Mutating a minibinder against a GNAT family protein

The target is a GNAT family protein with this sequence: MFATERVRLRPPTPDDAPDLFRLKSDPELHLITDDGPFLPYHVGQVRARLEKRAGEQPDAGAAVSLLAETVADGTFLGTGVLWGIDTFSRLAHLGITLLPEARGQGYGTEVIRLLCRYGFRNRNLRRLEIEALAANTAMRRTAERCGFVHEGTQRERGYDGDGFGDMVIYGLLRRDWTP

The starting minibinder has this sequence: MVISTFDEDARLRFRALRYLMRRYPGASPDGLLDLFLLRYGEEYAEGLLEDLAEERAARRRRGDAGDDDEGRRFARVIEAAAAYAERLRRRRRR

Modelled complex:
């Protein structure tokens, strides 16, 4: 179990479908994920996918998608993901998505720190990456607080709801990581 | 890059593919699938190939097409996937 004093990361179960649906069904949250077009769906589809995943064997390259909740009372905060886990180059990408009411309280920093601990220590990775819209100042501040370094800008790469905005790339090397 | 699936696992595999497409802008469809296999492993690549087959079927029903460079490259990967999957299966049987 991955936890700080306030935040726990755990694998989702099918009973988490209503909470995850709150994230997946929000078109404004979808815009900031650069994950293709928003497709409306219902909570039963979320549950069905979680049930299917529970019957599958994970592999080393499979994304690790975790639910974030408070330690105190299990209040749903959002998700954290480690994706594109390249076992040859020993690197991966991080993503977080928090409910609007969970933002601005330091939870994003705690989720990223837990994912860094997992990636560097438990998966022996040497490098982690974060990509975000340049205008996502909260994510950029959070990445920088966790020690990530701005490494580049991809001009007009990501749709932001009004047009195409720049995407920024952040990296963190294990040798620079402060546990 | 237009994708039709609700499957979060498939969307994450497509995110990794899109990363490779952007990282290696000159790679052919087979080259991208080779990179995916090399970087993420056989089982994850088999999942991607299944996702691409499902995407192809969904596009036939809807008639969707990407019209920018990335969308066109994604369409070419979709069209290459069936033959690639067959070659991979033959290799494993040997």
């Amino acid at each position: 179990m991955f936890a700080t004093e306030r935040v726990r990361l755990r694998p989702p179960t099918p009973d988490d479908a209503p909470d995850l649906f709150r994230l997946k069904s929000d078109p404004e949250l979808h815009l900031i994920t650069d994950d293709g077009p928003f497709l409306p769906y219902h909570v039963g589809q979320v549950r069905a996918r979680l049930e299917k995943r529970a019957g599958e064997q994970p592999d080393a390259g499979a994304a690790v998608s975790l639910l974030a909740e408070t330690v105190a009372d299990g209040t749903f905060l959002g998700t954290g993901v480690l994706w594109g886990i390249d076992t040859f180059s020993r690197l991966a990408h991080l993503g977080i998505t928090l409910l609007p009411e969970a933002r601005g309280q330091g939870y994003g920093t705690e989720v990223i720190r837990l994912l860094c601990r997992y990636g560097f220590r438990n998966r022996n990775l040497r490098r982690l990456e974060i990509e975000a819209l340049a205008a996502n100042t909260a994510m950029r501040r959070t990445a920088e607080r966790c020690g990530f370094v701005h490494e580049g800008t991809q001009r007009e790469r990501g749709y932001d709801g009004d047009g195409f905005g720049d995407m920024v790339i952040y990296g963190l090397l294990r040798r620079d990581w402060t546990p | 890059m237009v994708i039709s699936t609700f499957d979060e696992d498939a969307r994450l595999r497509f995110r990794a593919l899109r990363y490779l497409m952007r990282r290696y802008p000159g790679a052919s469809p087979d080259g991208l699938l080779d990179l995916f296999l090399l970087r993420y492993g056989e089982e994850y690549a088999e999942g991607l190939l299944e996702d691409l087959a499902e995407e192809r079927a969904a596009r036939r029903r809807r008639g969707d097409a990407g019209d920018d460079d990335e969308g066109r490259r994604f369409a070419r990967v979709i069209e290459a996937a069936a033959a690639y999957a067959e070659r991979l299966r033959r290799r494993r049987r040997r």

All structures and effects here are computed rather than measured, with each outcome drawn from a comparison of predicted interfaces.

The first candidate makes the binder mutations F6D and Y44T, and it is predicted to bind worse than the starting design. Binder F6 sits in a loop against target L39, Y41 and Q45, while binder Y44, in helix 3, rests on target G61 and A62. With both rings removed, the binder cannot be placed reliably, and neither mutation can be singled out. The starting design remains the parent, the best design so far, on which each new candidate is built.

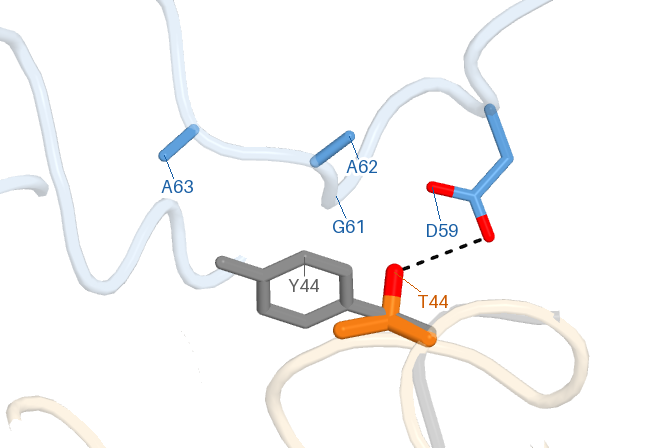
Y44T near target D59, G61, A62 and A63, with the old side chain gray, the new one orange and target residues blue. In every panel, a dashed line is a polar contact in that particular model; some don't hold up in repeat predictions, and the text doesn't count them.

E43K, in helix 3, is predicted to be advantageous. The old glutamate lies against target D59, putting two negative charges together. Lysine keeps that packing and hydrogen bonds to the backbone of target Q57, while its own backbone bonds to D59. Binder R39 also gains a hydrogen bond to target T87. Relief of charge repulsion is a likely reason for the gain, and this candidate becomes the parent.

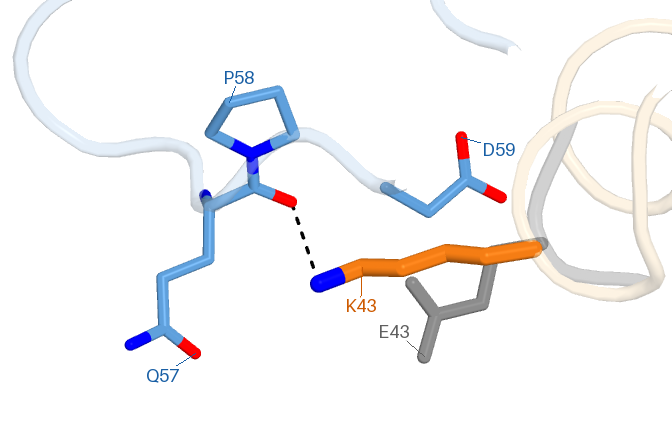
E43K beside target Q57, P58 and D59.

Combining D9S, L12Y, Y19R and K43R gives a far poorer predicted binder. In the parent's helix 1, D9 forms salt bridges with target R49 and R53, L12 fits against target A63 and V81, and Y19 lies on target W83 and H93. The candidate changes charge or size at all three sites and also replaces the new lysine. No dependable complex emerges to show which change matters most.

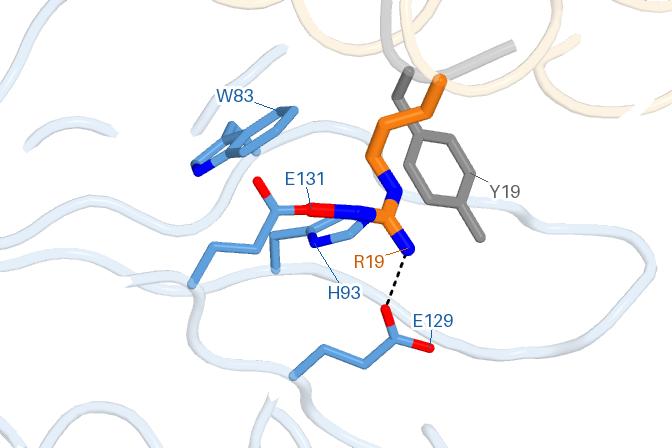
Y19R with target W83, H93, E129 and E131.

M1L with L35E is predicted to be tolerated, with no real gain. Binder residue 1 only grazes the target, at G36 as methionine and at P37 as leucine. Binder residue 35, in helix 2, makes no lasting contact in either form. Both seem peripheral to the interface, and the parent is kept.

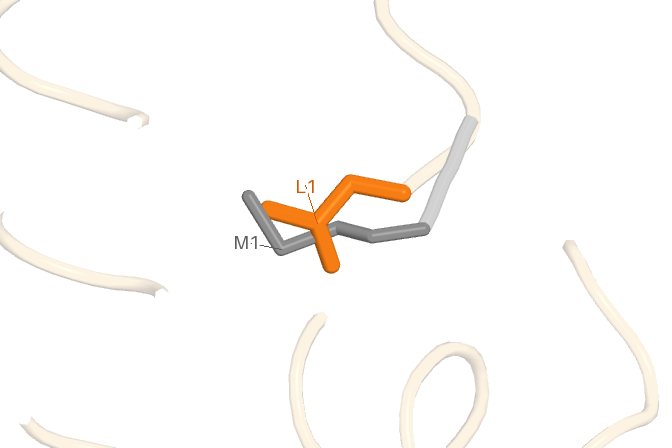
M1L, with no target residue near enough to be drawn.

The next candidate carries R15F, Y19H, R22M and Y44W, and its predicted binding is much weaker. Binder R15 and R22 form salts bridges with target D35 and D34, respectively, and binder R15 and Y19 both touch target W83. The mutations remove two positive charges, shrink one ring and enlarge the one beside target G61 and A62. Any of these could contribute, since the new binding arrangement is uncertain.

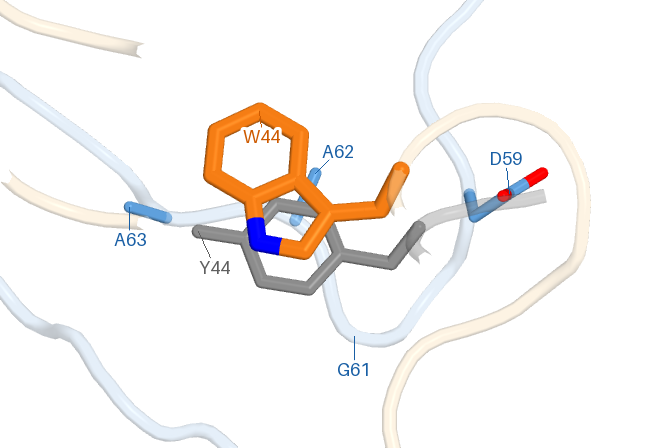
Y44W near target D59, G61, A62 and A63.

F6E together with K43M is computed to be strongly unfavorable. Glutamate puts a charge where the binder's phenylalanine meets target L39 and Y41, and methionine lacks the amino group that lets lysine bond to the backbone of target Q57. Both are plausible costs, but the candidate has no trustworthy placement in which to check them.

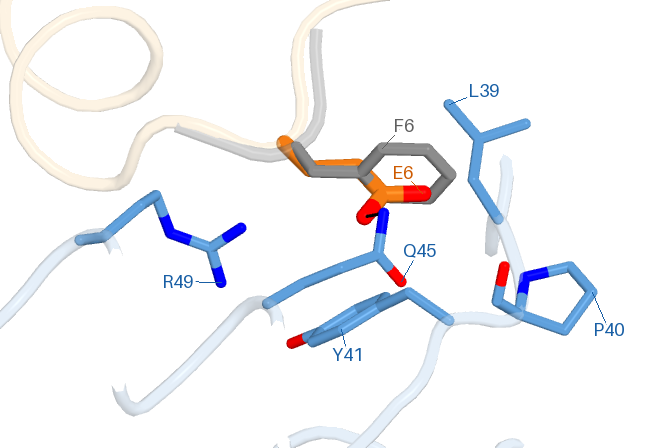
F6E among target L39, P40, Y41, Q45 and R49.

With E42P and Y44T, both in helix 3, the design is predicted to bind better. Binder residue 42 only brushes target D59 before and after, though proline often suits the beginning of a helix. Threonine keeps tyrosine's contact with target G61 and its backbone bond to D59, and adds side-chain hydrogen bonds to D59 and the backbone of target A62. Binder L12 now also reaches target W83. A small hydroxyl-bearing residue may suit this target loop, but the credit belongs to the pair, and both are carried forward.

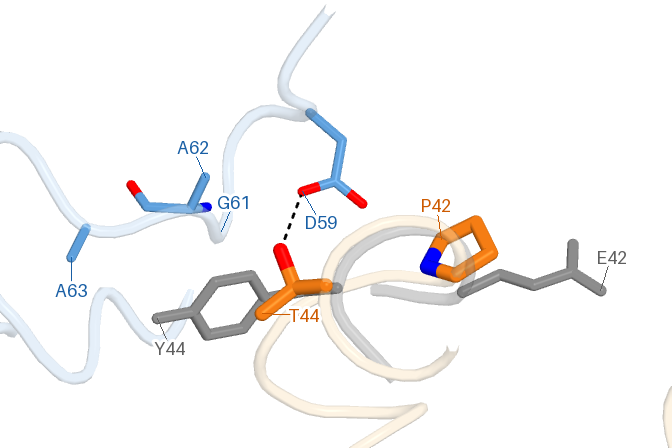
Y44T and E42P with target D59, G61, A62 and A63.

F6Y, R15Y, L38I and G41H together are predicted to be severely damaging. In the parent, F6 lies against target L39 and Y41, and R15 against target W83, whereas binder L38 and G41 make only glancing contact with target F88 and D59, respectively. The candidate finds no convincing position on the target, so the contacts leave the cause open.

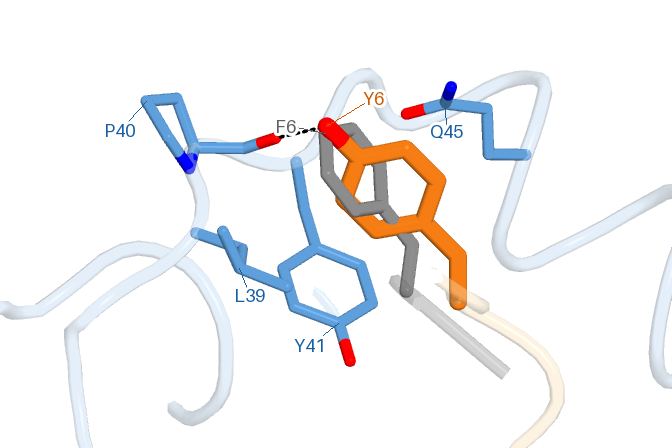
F6Y beside target L39, P40, Y41 and Q45.

R15K alone leaves predicted binding about the same. Lysine leans on target W83 as arginine does, and it forms a salt bridge with target D35. Both side chains offer a long carbon stem and a positive tip, which may make them interchangeable here. The added salt bridge brings no clear benefit, and the parent keeps arginine.

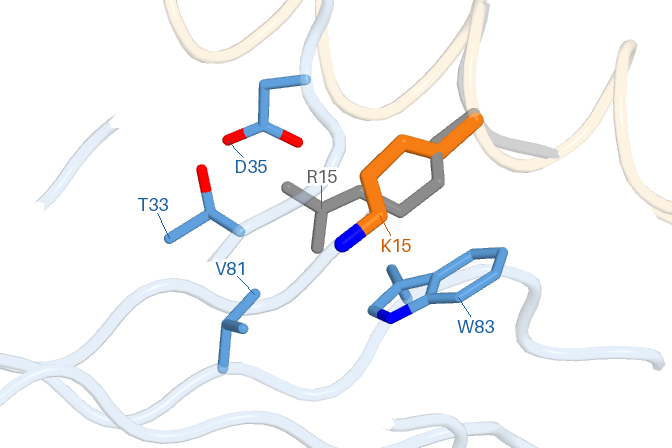
R15K with target T33, D35, V81 and W83.

Y19Q, in helix 1, is computed to be unfavorable. Glutamine still touches target W83 and H93 and adds a hydrogen bond to target E131. Elsewhere, binder R11 and R15 gain polar contacts with target P37 and D34, while binder R18 comes near the like charge of target R157. That repulsion or the lost aromatic surface may outweigh the new bonds in this parent.

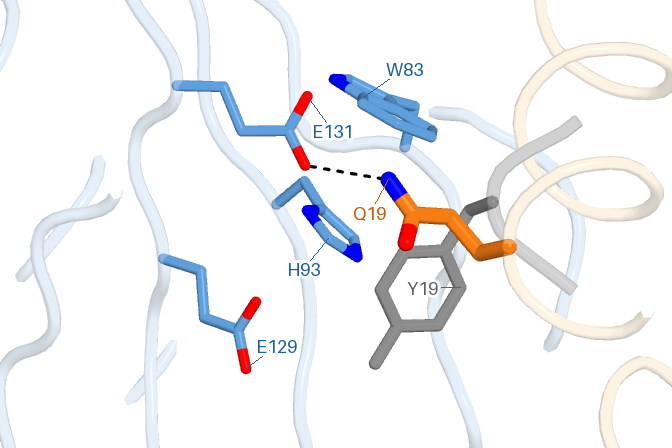
Y19Q beside target W83, H93, E129 and E131.

A16K makes predicted binding far weaker. The binder's alanine, in helix 1, lightly touches target W83 and G84, and with lysine there the complex is no longer predicted with confidence. Because this is a single mutation, the loss can be assigned to it. Probably there is too little room for a long, charged side chain: a position with little contact need not have space to spare.

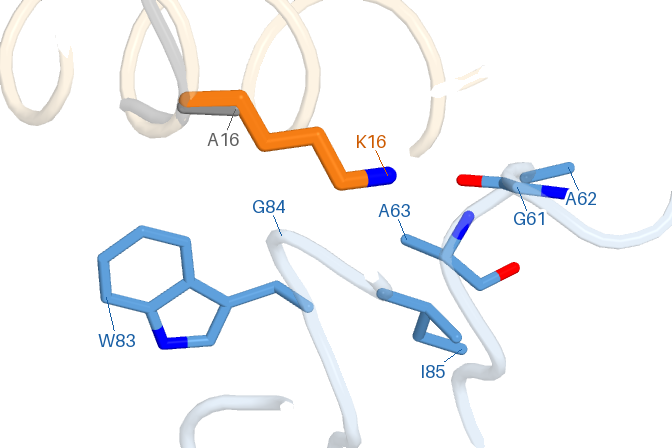
A16K, overlaid on the parent's pose, with target G61, A62, A63, W83, G84 and I85.

Pairing M1F with Y19Q yields a much poorer predicted binder. Glutamine again contacts target W83, H93 and E131. Phenylalanine skims target D35, where methionine has no stable contact. Binder V2 settles on target P37, and binder D7 loses its salt bridge to target R49. The drop exceeds that of Y19Q alone, which suggests that M1F adds a cost, perhaps by shifting the binder's N-terminal loop.

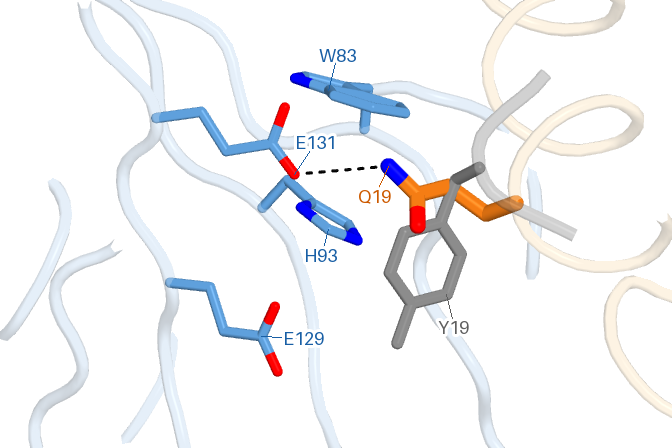
Y19Q and the surrounding target residues W83, H93, E129 and E131.

The combination of Y19Q, L35Q, Y40F and R73M is predicted to be advantageous. In helix 2, binder F40 keeps tyrosine's packing against target G84, I85 and D86 and also reaches target G61. Binder Q19 keeps contact with target W83 and H93 and bonds to E131, while binder residues 35 and 73 have no persistent contact before or after. Binder R11 gains a hydrogen bond to the backbone of target P37, and binder R39 gains one to target S89. Since Y19Q alone is unfavorable in the same parent, something among the other three evidently compensates. Y40F is plausible but is not isolated. All four enter the parent.

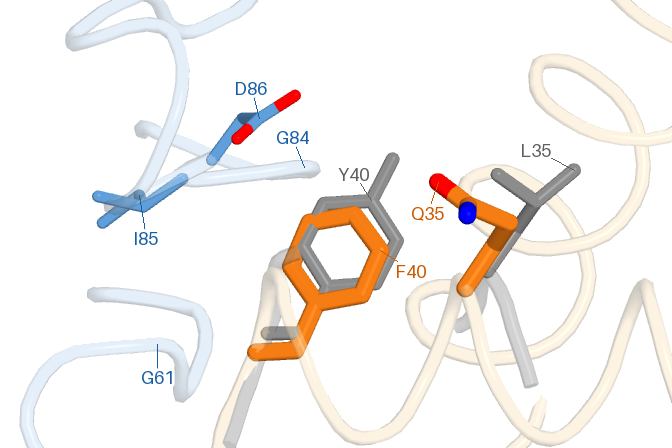
Y40F and L35Q with target G61, G84, I85 and D86.

A candidate with I3F, R22Y, F40V and T44H is predicted to bind far worse. Binder I3 has only marginal contact with target P37, and binder R22 lies against the like-charged target R157. Valine removes the ring that spans target G61 and G84 to D86, and histidine replaces the hydroxyl bonded to target D59 and A62. These two losses look the more costly, although no reliable structure is available to confirm it.

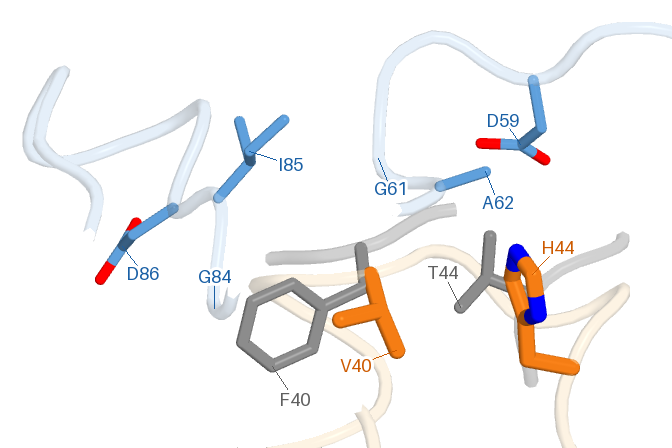
F40V and T44H with target D59, G61, A62, G84, I85 and D86.

F40Y and K43E restore two starting residues, and predicted binding is weaker. Tyrosine keeps all of phenylalanine's packing partners and adds a backbone-to-backbone hydrogen bond with target G61. Glutamate loses the bond to target Q57 and returns a negative charge to the neighborhood of target D59. Given the earlier result for E43K alone, K43E is the likelier cause.

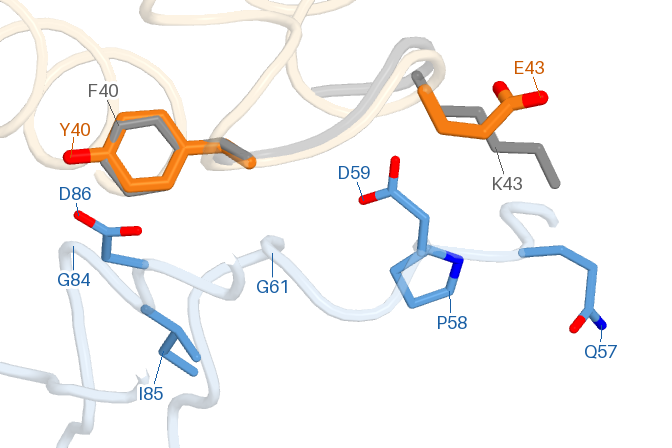
F40Y and K43E with target Q57, P58, D59, G61, G84, I85 and D86.

F6D on its own is predicted to be tolerated, neither better nor worse. Aspartate stays against target L39 and Y41, hydrogen bonds to target Q45 and, through its backbone, to Y41, and forms a salt bridge with target R49. These polar contacts may offset the lost ring. The parent keeps F6. This candidate contains both mutations of the first one, a reminder that their effect can depend on the surrounding sequence.

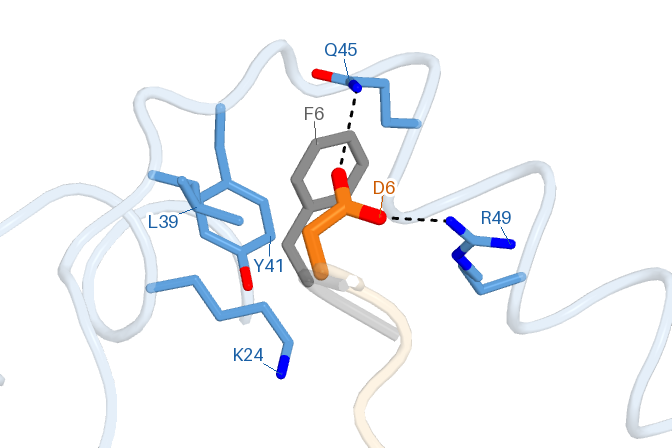
F6D among target K24, L39, Y41, Q45 and R49.

R11K with E70K is computed to be roughly neutral. Binder residue 11 gives up its hydrogen bond to the backbone of target P37 and merely grazes target D34. In helix 4, binder residue 70 trades a salt bridge with target R157 for a like-charge encounter. The contacts suggest a loss and so do not explain the outcome. Neither mutation is adopted.

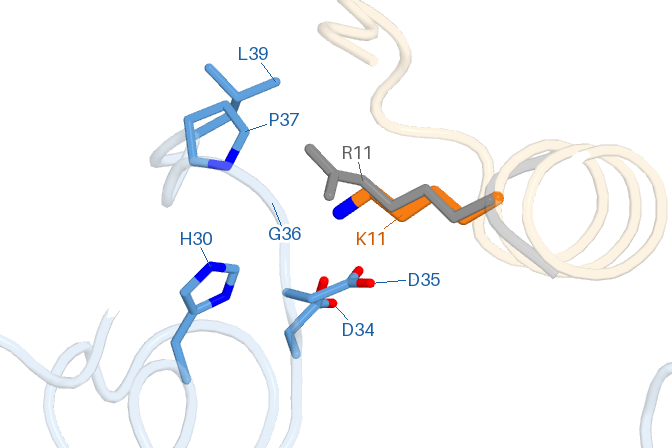
R11K near target H30, D34, D35, G36, P37 and L39.

R15K with Y24F produces a better predicted binder. Lysine stays on target W83 but lacks the salt bridge that arginine makes with target D35 in this parent. Binder residue 24, in a loop, has no sustained target contact as either tyrosine or phenylalanine. The contacts do not account for the gain. R15K alone is neutral in an earlier parent, so an indirect effect of Y24F is possible but unproven. Both mutations are kept.

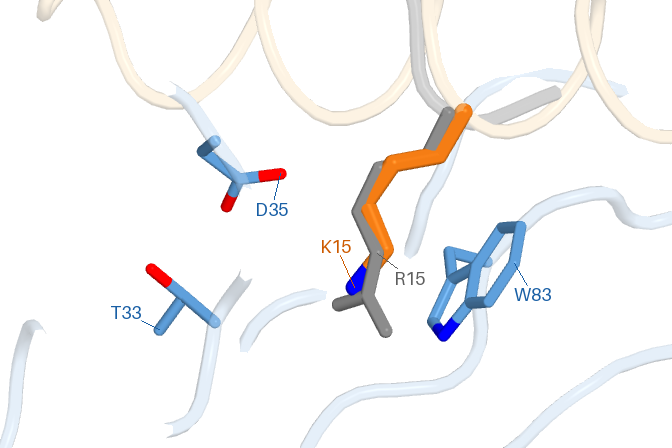
R15K beside target T33, D35 and W83.

This candidate is the best design overall, carrying R15K, Y19Q, Y24F, L35Q, Y40F, E42P, E43K, Y44T and R73M. It is predicted to bind far better than the starting design, and its interface is modelled with confidence.

Its sequence is: MVISTFDEDARLRFKALRQLMRRFPGASPDGLLDQFLLRFGPKTAEGLLEDLAEERAARRRRGDAGDDDEGRMFARVIEAAAAYAERLRRRRRR

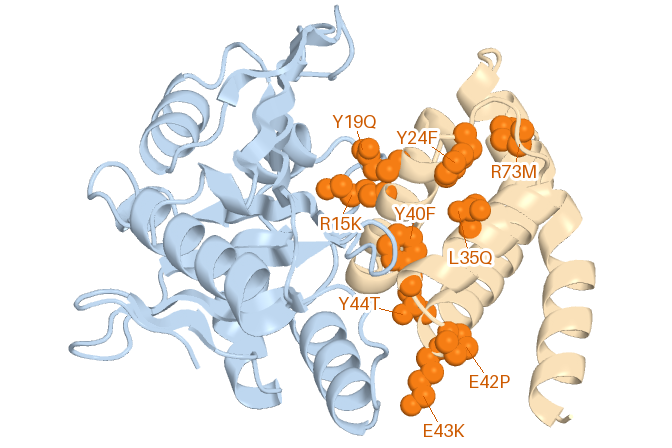
The whole final complex, with the target pale blue, the binder pale orange and the side chains that differ from the start shown as orange spheres.

The predictions favor a binder that engages this target with three helices. Helix 3 meets the target loop from Q57 to A62. The clearest preference there is for lysine over glutamate at binder position 43, next to target D59. A small hydrogen-bonding threonine at position 44 is favored in combination with proline at 42. In helix 2, the best design has an aromatic ring at position 40 against target G61 and G84 to D86, and an arginine at 39 that pairs with target D86 and bonds to T87 and S89.

In helix 1, the favored design places acidic E8 and D9 opposite target K24, R49 and R53, and hydrophobic L12 against target A63, V81 and W83, although none of these three is tested alone. Around target W83, the predictions accept a long, positive side chain at binder position 15 and strongly prefer alanine to lysine at 16. Position 19 reaches target W83 and H93 as either tyrosine or glutamine, but glutamine is favored only alongside other changes. There is more latitude at binder position 6, which accepts phenylalanine or aspartate, and at 11 and 70, which together accept lysine.

The predictions argue against a negative charge at binder position 43, a long charged residue at 16 and, less directly, phenylalanine at 1. They also counsel caution in changing the size or charge of several contacting residues at once, which repeatedly leaves the binder with much weaker predicted binding and no reliable place on the target.